# Substitutions in a nanobody designed against a Streptomyces SMI1/KNR4 protein

The target is a Streptomyces protein of the SMI1/KNR4 family, possibly a single domain of it. The site combines exposed strands with neighboring loops and presents aromatic, aliphatic and acidic side chains. All complexes described here are models, and all binding outcomes are predictions drawn from them rather than measurements.

Target: MASSQLPPGWTLEEIRRVSGDREARPLHTARVVTGWPVQSGRLRPEIVLGFHDLCLVKAVNDEDWYMGSLNDDGSVTCWSVYGNFYDALRGL

Starting nanobody: DVQLVESGGGSVQAGGSLRLSCAASGKIFSNNPRGWFRQAPGKEREGVAAGISRTNKTYYADSVKGRFTVSLDNAENTVYLQMNSLKPEDTALYYCAAVVRTRTPDGKYEPEEYWGQGTQVTVSS

Folding the sequences together gives this model.
């Protein structure tokens, strides 16, 4: 279940260049990811990318990309959404 | 800085309708979530409805599905809650809230939750 994937068609170097974060990295999906408000429930992450204290998340069966905070306990709380990956990277 | 001001609360008989409005001052973007929460006396605050206008994604608590509708107007920087078929159980203080990245004193942009003061909705049987 846990994985560290990149979006199809993207390399880590491209992700780092476009986001401006030279430490951007894929993260394991075995973590709790929730939307906002918290009552909307958990997302099922397919791809999780870390950008210091921020994350971009692609969820199973969802075409959008979520942006959230990487909490100290390793969970992610998502509070923004983008319709495509490039816009999400530029929103960081 | 963002400030949120609710209006439209009041008293209504069961079965009635009310429309809440939440005007924002400051920048809220189409990809920022906005929504409504409520707190009845002696109960924890709960999420009622929320949305993100860029993607049309919405959330509704099970107790309000089919009766309440959230809508967002980016041009007016306003979020609405249409409440139909109101029940006494809907009586609560209703808060508007949003999550927005704002500039911190150290020059970074951080996500922050902003809350209104609340507007009272009272539904009598």
């Amino acid at each position: 279940m846990a994985s560290s994937q990149l979006p199809p068609g993207w390399t880590l170097e491209e992700i780092r260049r476009v986001s401006g974060d030279r430490e951007a990295r894929p993260l394991h999906t075995a973590r709790v990811v929730t939307g906002w408000p918290v009552q909307s429930g958990r997302l099922r992450p397919e791809i999780v990318l870390g950008f210091h204290d921020l994350c971009l998340v692609k969820a199973v069966n969802d075409e959008d990309w979520y942006m959230g905070s990487l909490n100290d306990d390793g969970s992610v709380t998502c509070w923004s959404v983008y319709g495509n990956f490039y816009d999400a990277l530029r929103g960081l | 800085d963002v400030q949120l001001v609710e209006s439209g609360g009041g008293s209504v008989q069961a079965g009635g309708s009310l429309r809440l409005s939440c005007a924002a001052s400051g920048k809220i973007f189409s990809n920022n979530p906005r929504g409504w929460f409520r707190q009845a006396p002696g109960k924890e605050r709960e999420g009622v409805a929320a949305g993100i206008s860029r993607t049309n994604k919405t959330y509704y608590a099970d107790s309000v599905k089919g009766r309440f509708t959230v809508s967002l107007d980016n041009a007016e920087n306003t979020v609405y809650l249409q409440m139909n078929s109101l029940k006494p159980e809907d009586t609560a203080l209703y808060y508007c809230a949003a999550v927005v990245r704002t500039r911190t004193p150290d020059g970074k942009y951080e996500p922050e939750e902003y809350w209104g003061q609340g507007t009272q909705v009272t539904v009598s049987s």

Numbering is sequential along each chain, without an antibody scheme, and substitutions always refer to the binder. Initially, CDR3 lies against target W36 and W79, CDR2 spans target P37, V81 and the acidic pair D62 and D64, and CDR1 reaches target S80 and Y82. Each mutant is made from, and compared with, the working design, meaning the best so far.

## 1. R34->E/Y59->D

Binder R34 in CDR1 grazes target W36, while Y59 in CDR2 rests on target P37, Q39 and S40. This variant is predicted to bind less strongly. It cannot be placed reliably on the target, so contacts offer no explanation, although added negative charge may be unwelcome on an already acidic protein.

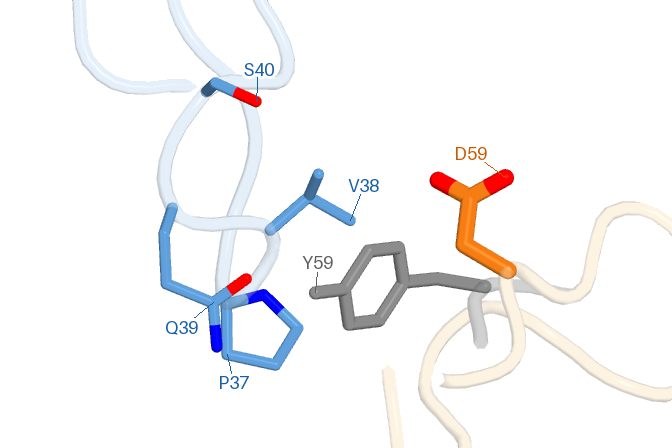
Y59->D beside target P37, V38, Q39 and S40, with the old side chain gray, the new one orange and target residues blue. Dashes in these pictures mark polar contacts in a single prediction; the discussion ignores those that don't recur across predictions.

## 2. K57->M/E113->D

Binder K57 in CDR2 forms salt bridges with target D62 and D64, and E113 in CDR3 hydrogen-bonds to target W36. These substitutions are expected to leave a weaker binder. No dependable pose emerges. Methionine cannot form salt bridges and aspartate has a shorter reach than glutamate, so either could contribute.

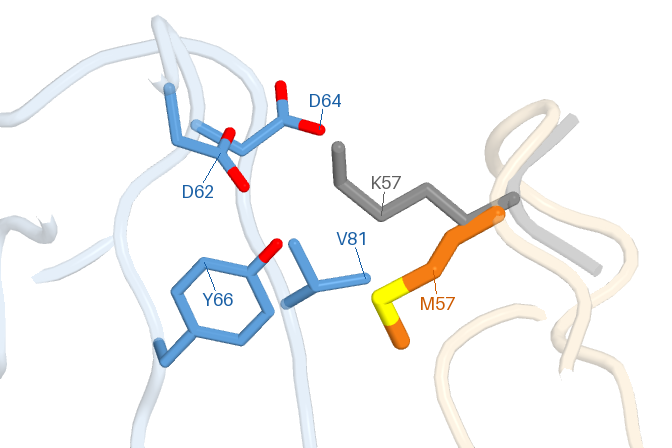
K57->M with target D62, D64, Y66 and V81.

## 3. A50->W

Binder A50 in CDR2 touches target P37. The variant should, by prediction, bind more tightly, and it becomes the working design. The tryptophan covers target P37 and Q39 and hydrogen-bonds to S40. This broader contact with the loop probably outweighs some lost packing by binder N31 and K57.

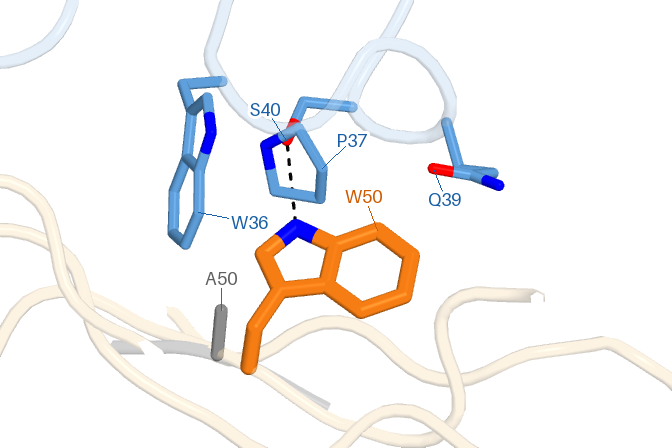
A50->W with target W36, P37, Q39 and S40.

## 4. A98->P/R101->K/E113->D

In CDR3, binder A98 brushes target W36 and E113 hydrogen-bonds to it, while R101 lies on target M67 and W79 and bonds to the G91 backbone. Predicted binding is much weaker. The pose is too uncertain to assign a cause, though this is the second mutant containing E113->D to fall behind.

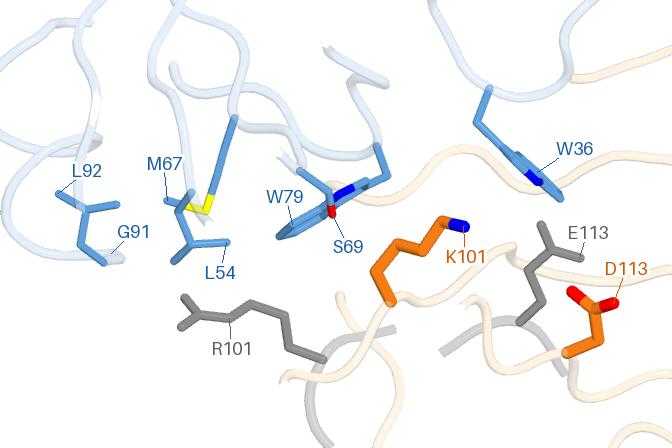
R101->K/E113->D laid onto the earlier pose, near target W36, M67, W79 and G91.

## 5. W50->A/R101->P/Y109->L

Binder W50 contacts target P37, Q39 and S40, R101 contacts target M67, W79 and G91, and Y109 in CDR3 has no consistent partner. The substitutions are predicted to give a stronger binder, and all three are carried forward, restoring the original A50.

The alanine keeps only the P37 contact. Binder P101 sits on target W79, and L109 packs against target L54 and W79. Binder R103 gains a hydrogen bond to the target L92 backbone, N31 loses its bonds to target S80, and E110 moves clear of the like-charged target D53. Better nonpolar coverage around W79 is a plausible explanation, but no substitution is isolated.

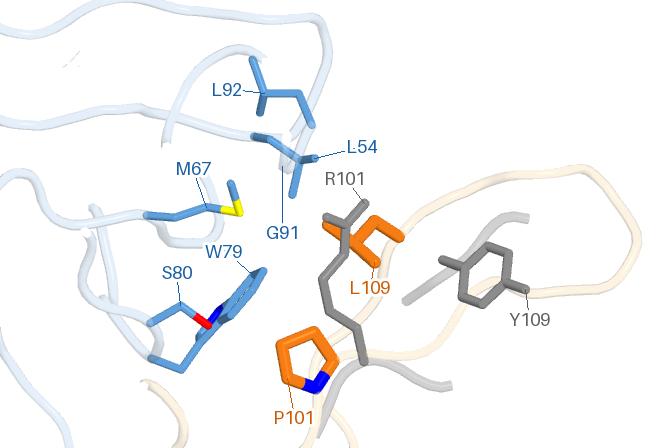
R101->P/Y109->L with target L54, M67, W79, G91 and L92.

## 6. Y59->L/R103->S

Binder Y59 rests on target P37, Q39 and S40, and R103 in CDR3 bonds to the target L92 backbone. This variant is expected to bind far less tightly than the working design. The leucine only skims target W36 and V38, and the short serine finds no lasting partner. Two separate anchors appear to loosen, despite new contacts between binder N31 and target Y82.

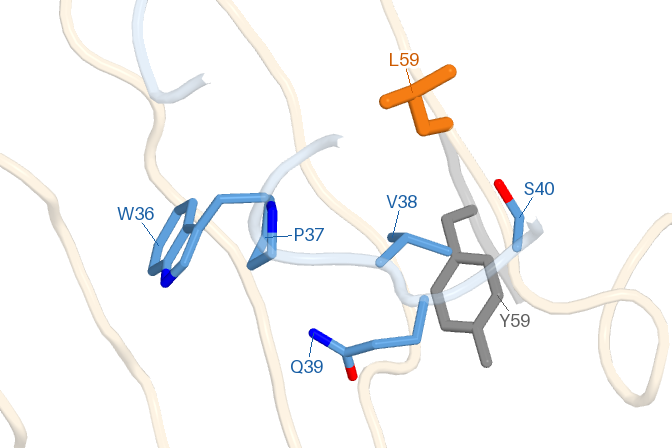
Y59->L with target W36, P37, V38, Q39 and S40.

## 7. Y59->N/E113->M

Binder Y59 again starts on target P37, Q39 and S40, with E113 hydrogen-bonded to target W36. The variant is predicted to bind more strongly and becomes the working design.

Binder N59 hydrogen-bonds to the backbone of target G35 and W36 and packs against V38, while M113 lies on W36. Binder N32 also gains bonds to target S80 and the W79 backbone. A compact amide suits exposed backbone, and methionine suits an indole ring, so both substitutions may help.

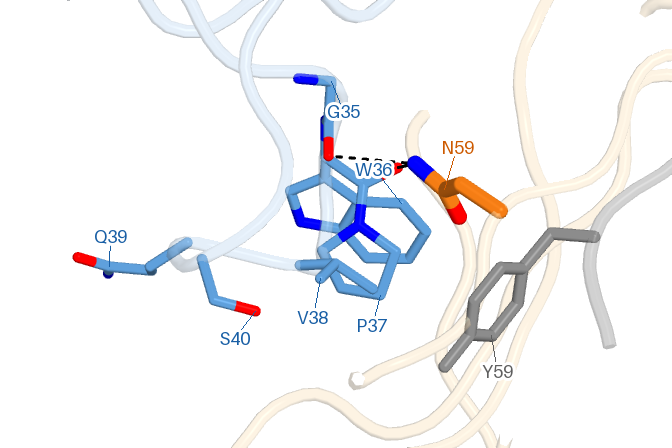
Y59->N with the target segment from G35 to S40.

## 8. I52->V/N59->Y/K108->R

Binder I52 in CDR2 packs against target V81, N59 bonds to the target G35 and W36 backbone, and K108 in CDR3 has no regular contact. These substitutions leave a much weaker binder in the prediction. The shorter valine hardly reaches V81, the tyrosine gives up the backbone bonds and meets target Y66, and the arginine remains unengaged. Binder N31 also releases V81, and new contacts from binder R54 apparently fail to compensate.

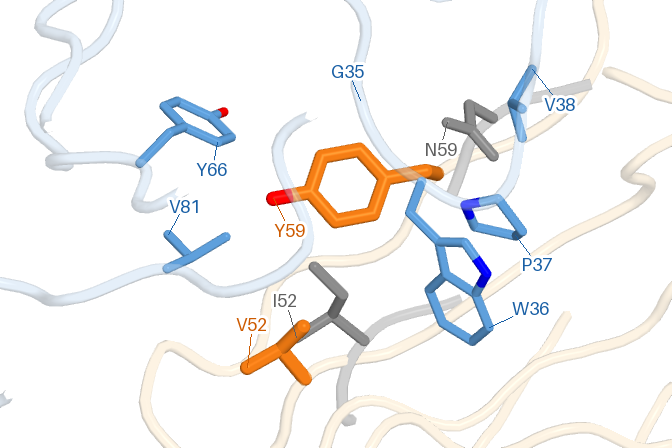
N59->Y/I52->V with target G35, W36, V38, Y66 and V81.

## 9. N59->Y

Binder N59 holds the target G35 and W36 backbone and touches V38. With this substitution alone, binding is expected to be far less tight. Tyrosine packs against target V38 and G41 without those hydrogen bonds, and the bonds from binder N32 to target W79 and binder K57 to target Y66 disappear. This isolates a preference for asparagine here, probably because packing cannot replace its backbone bonds.

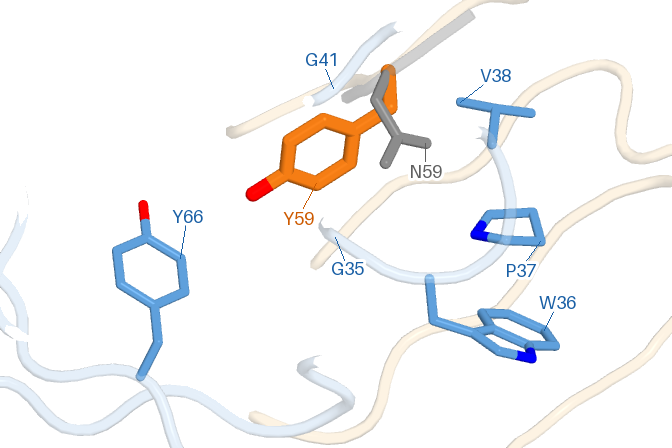
N59->Y with target G35, W36, V38, G41 and Y66.

## 10. T55->V/N59->Y

Binder T55 in CDR2 touches target V81, and N59 bonds to the backbone of target G35 and W36. This variant is predicted to bind less strongly. The valine packs more widely, against target D64, V81 and Y82, but the tyrosine makes only glancing contacts. Binder R54 gains hydrogen bonds as N31 loses its own. The missing asparagine is the likeliest cause, given mutant 9.

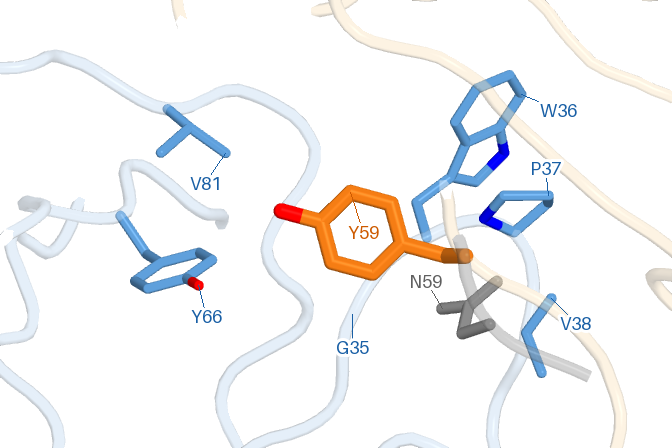
N59->Y with target G35, W36, V38, Y66 and V81.

## 11. N31->T/V99->P

Binder N31 in CDR1 packs against target V81 and bonds to its backbone, while V99 in CDR3 touches target W36 and W79. The substitutions are expected to yield a stronger binder, and both enter the working design.

Binder T31 has no stable contact, P99 keeps both tryptophans, and N32 loses its hydrogen bonds. Binder K57 gains packing against target D64 and V81, and N59 against target W36. The contacts alone do not explain the gain; proline may stiffen CDR3 in a suitable shape.

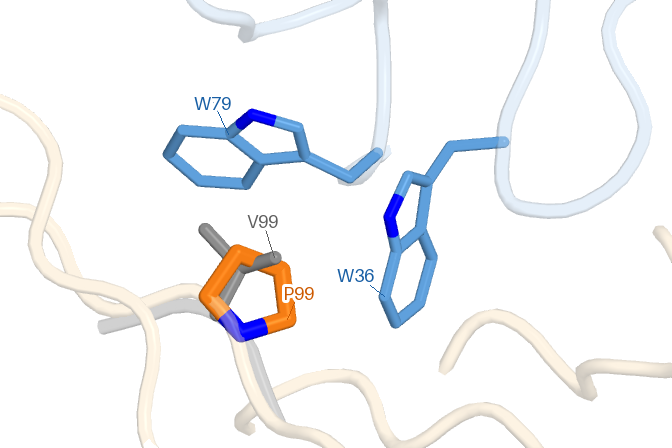
V99->P with target W36 and W79, the old binder laid onto the new pose.

## 12. V100->P/K108->R

In CDR3, binder V100 grazes target W79, and K108 now rests on target H52. The variant should bind far less tightly, according to the prediction. No credible pose is available to show why. A third consecutive proline might overconstrain the loop, but the arginine cannot be excluded.

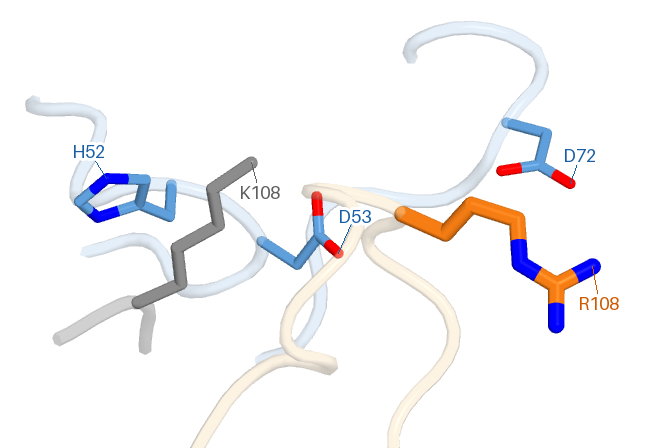
K108->R laid onto the earlier pose, near target H52, D53 and D72.

## 13. N59->K

Binder N59 now packs along target W36, P37 and V38 and bonds to the V38 backbone. The lysine variant is predicted to bind much less strongly. In a shifted pose, K59 forms a salt bridge with target D64 and touches V81, while binder K57 loses its bridge to target D62 and I52 leaves V81. The new ion pair seems a poor exchange for the hold on the loop.

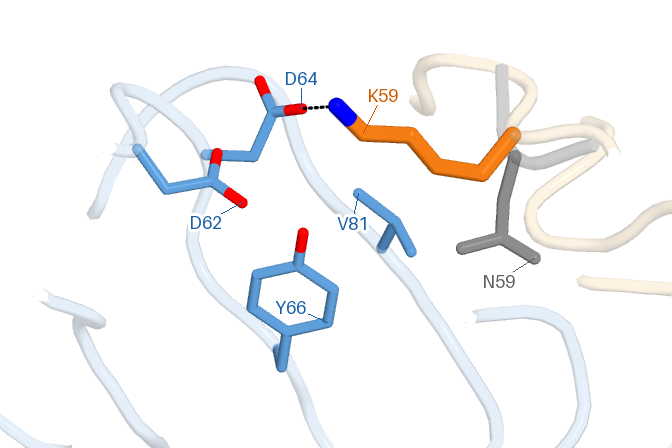
N59->K with target D62, D64, Y66 and V81, the old binder laid onto the new pose.

## 14. A50->T

Binder A50 touches target W36 and P37. Swapping in threonine is expected to leave a far weaker binder. It keeps only P37, the pose moves, and binder K57 loses its contacts with target D64 and V81. Size alone is an unlikely explanation, since tryptophan was favored in an earlier background; branching close to the backbone may fit poorly here.

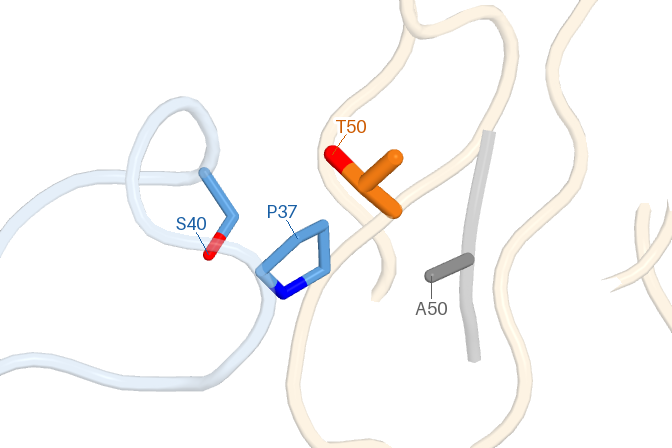
A50->T with target P37 and S40, the old binder laid onto the new pose.

## 15. P33->Y/K108->L

Binder P33 in CDR1 lies on target W79, and K108 on target H52. This variant is predicted to bind less tightly than the working design. The tyrosine spreads over target W36, W79 and V81 and adds a backbone bond to W79, whereas the leucine disengages. Binder N59 slips from target W36, P37 and V38 toward G35, which may cancel the gains in CDR1.

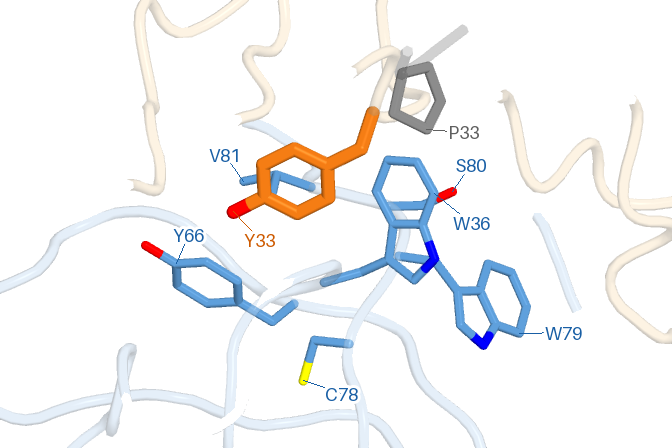
P33->Y with target W36, W79 and V81, the old binder laid onto the new pose.

## 16. T55->V/P99->V

Binder T55 contacts target V81, and P99 contacts target W36 and W79. Computed binding is much weaker. Both valines keep the same partners, and binder K108 gains a salt bridge with target D53. However, binder N59 trades its packing on W36 and P37 and its V38 bond for a bond to the W36 backbone. The result fits a shaping role for P99, without isolating it.

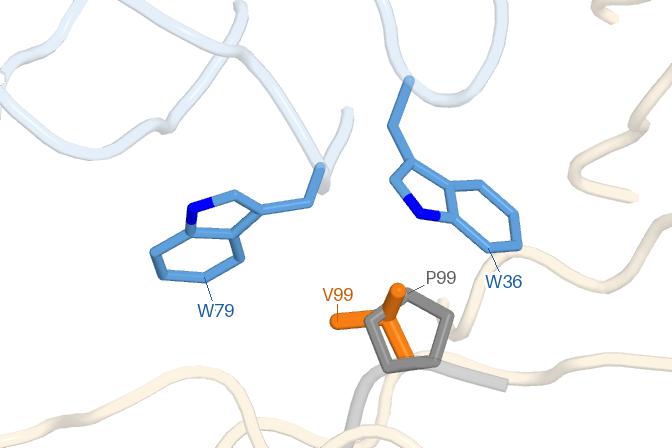
P99->V with target W36 and W79, the old binder laid onto the new pose.

## 17. N59->G/R103->Y/K108->V

Binder N59 lines target W36, P37 and V38, R103 bonds to the backbone of target S19 and L92, and K108 touches target H52. The substitutions are predicted to produce a far weaker binder. Its placement is unresolved, but removing two side chains that bond to target backbone is a plausible cause.

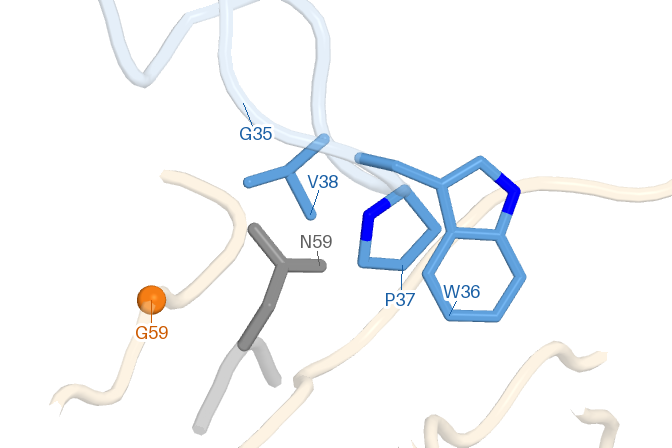
N59->G with target G35, W36, P37 and V38.

## 18. R34->L/P111->S

Binder R34 skims target W36, and P111 in CDR3 packs against target D53, L54 and S69. The variant is expected to bind less tightly. The leucine remains peripheral, while the serine hydrogen-bonds to S69 and touches target W79. That bond may not repay the lost proline packing, and binder N59 also leaves target P37.

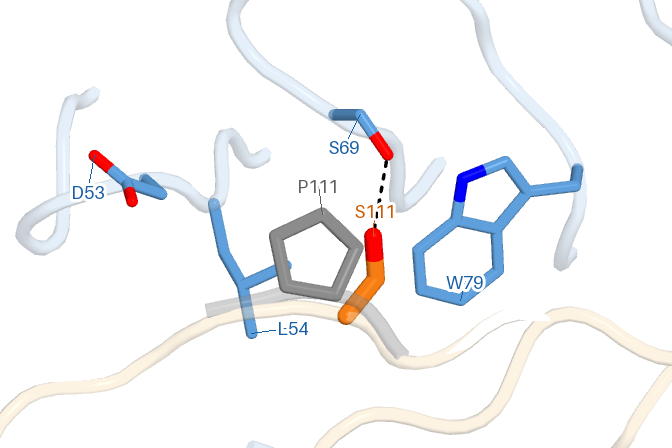
P111->S with target D53, L54, S69 and W79.

## The final design and what the predictions favor

The best design is mutant 11, carrying N31->T/Y59->N/V99->P/R101->P/Y109->L/E113->M relative to the start. Its modeled interface is confident, and it is predicted to bind far more strongly than the starting nanobody.

Final sequence: DVQLVESGGGSVQAGGSLRLSCAASGKIFSTNPRGWFRQAPGKEREGVAAGISRTNKTNYADSVKGRFTVSLDNAENTVYLQMNSLKPEDTALYYCAAPVPTRTPDGKLEPEMYWGQGTQVTVSS

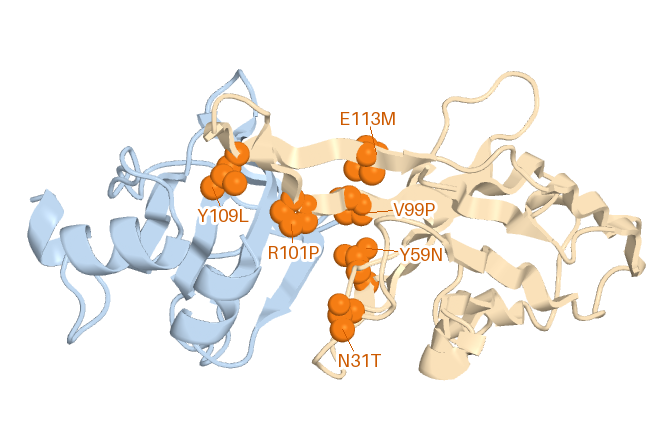
The final complex, with the target pale blue, the binder pale orange and side chains that differ from the start as orange spheres.

The predictions favor nonpolar coverage of target W36 and W79, supplied by binder P33, F37, A50, A97, P99, P101 and M113. Binder L109 and P111 extend this surface over target L54, and I52 covers target V81. Several of these residues arrived in combination, so their individual contributions remain uncertain.

Around this core, the predictions favor specific polar partners. Asparagine at binder position 59, bonded to the backbone of the target W36 loop, has the most direct support. The favored design also pairs binder K57 with target D62 and D64, and binder R103 with the target S19 and L92 backbone.

In this background, the predictions argue against tyrosine or lysine at binder position 59 and threonine at position 50. They also disfavor combinations that shorten I52, replace K57, R103, K108 or P111, or place aspartate at 113 or proline at 98 or 100. Extra contacts are best avoided when they appear to come at the cost of the hold on the target W36 loop or the acidic pair.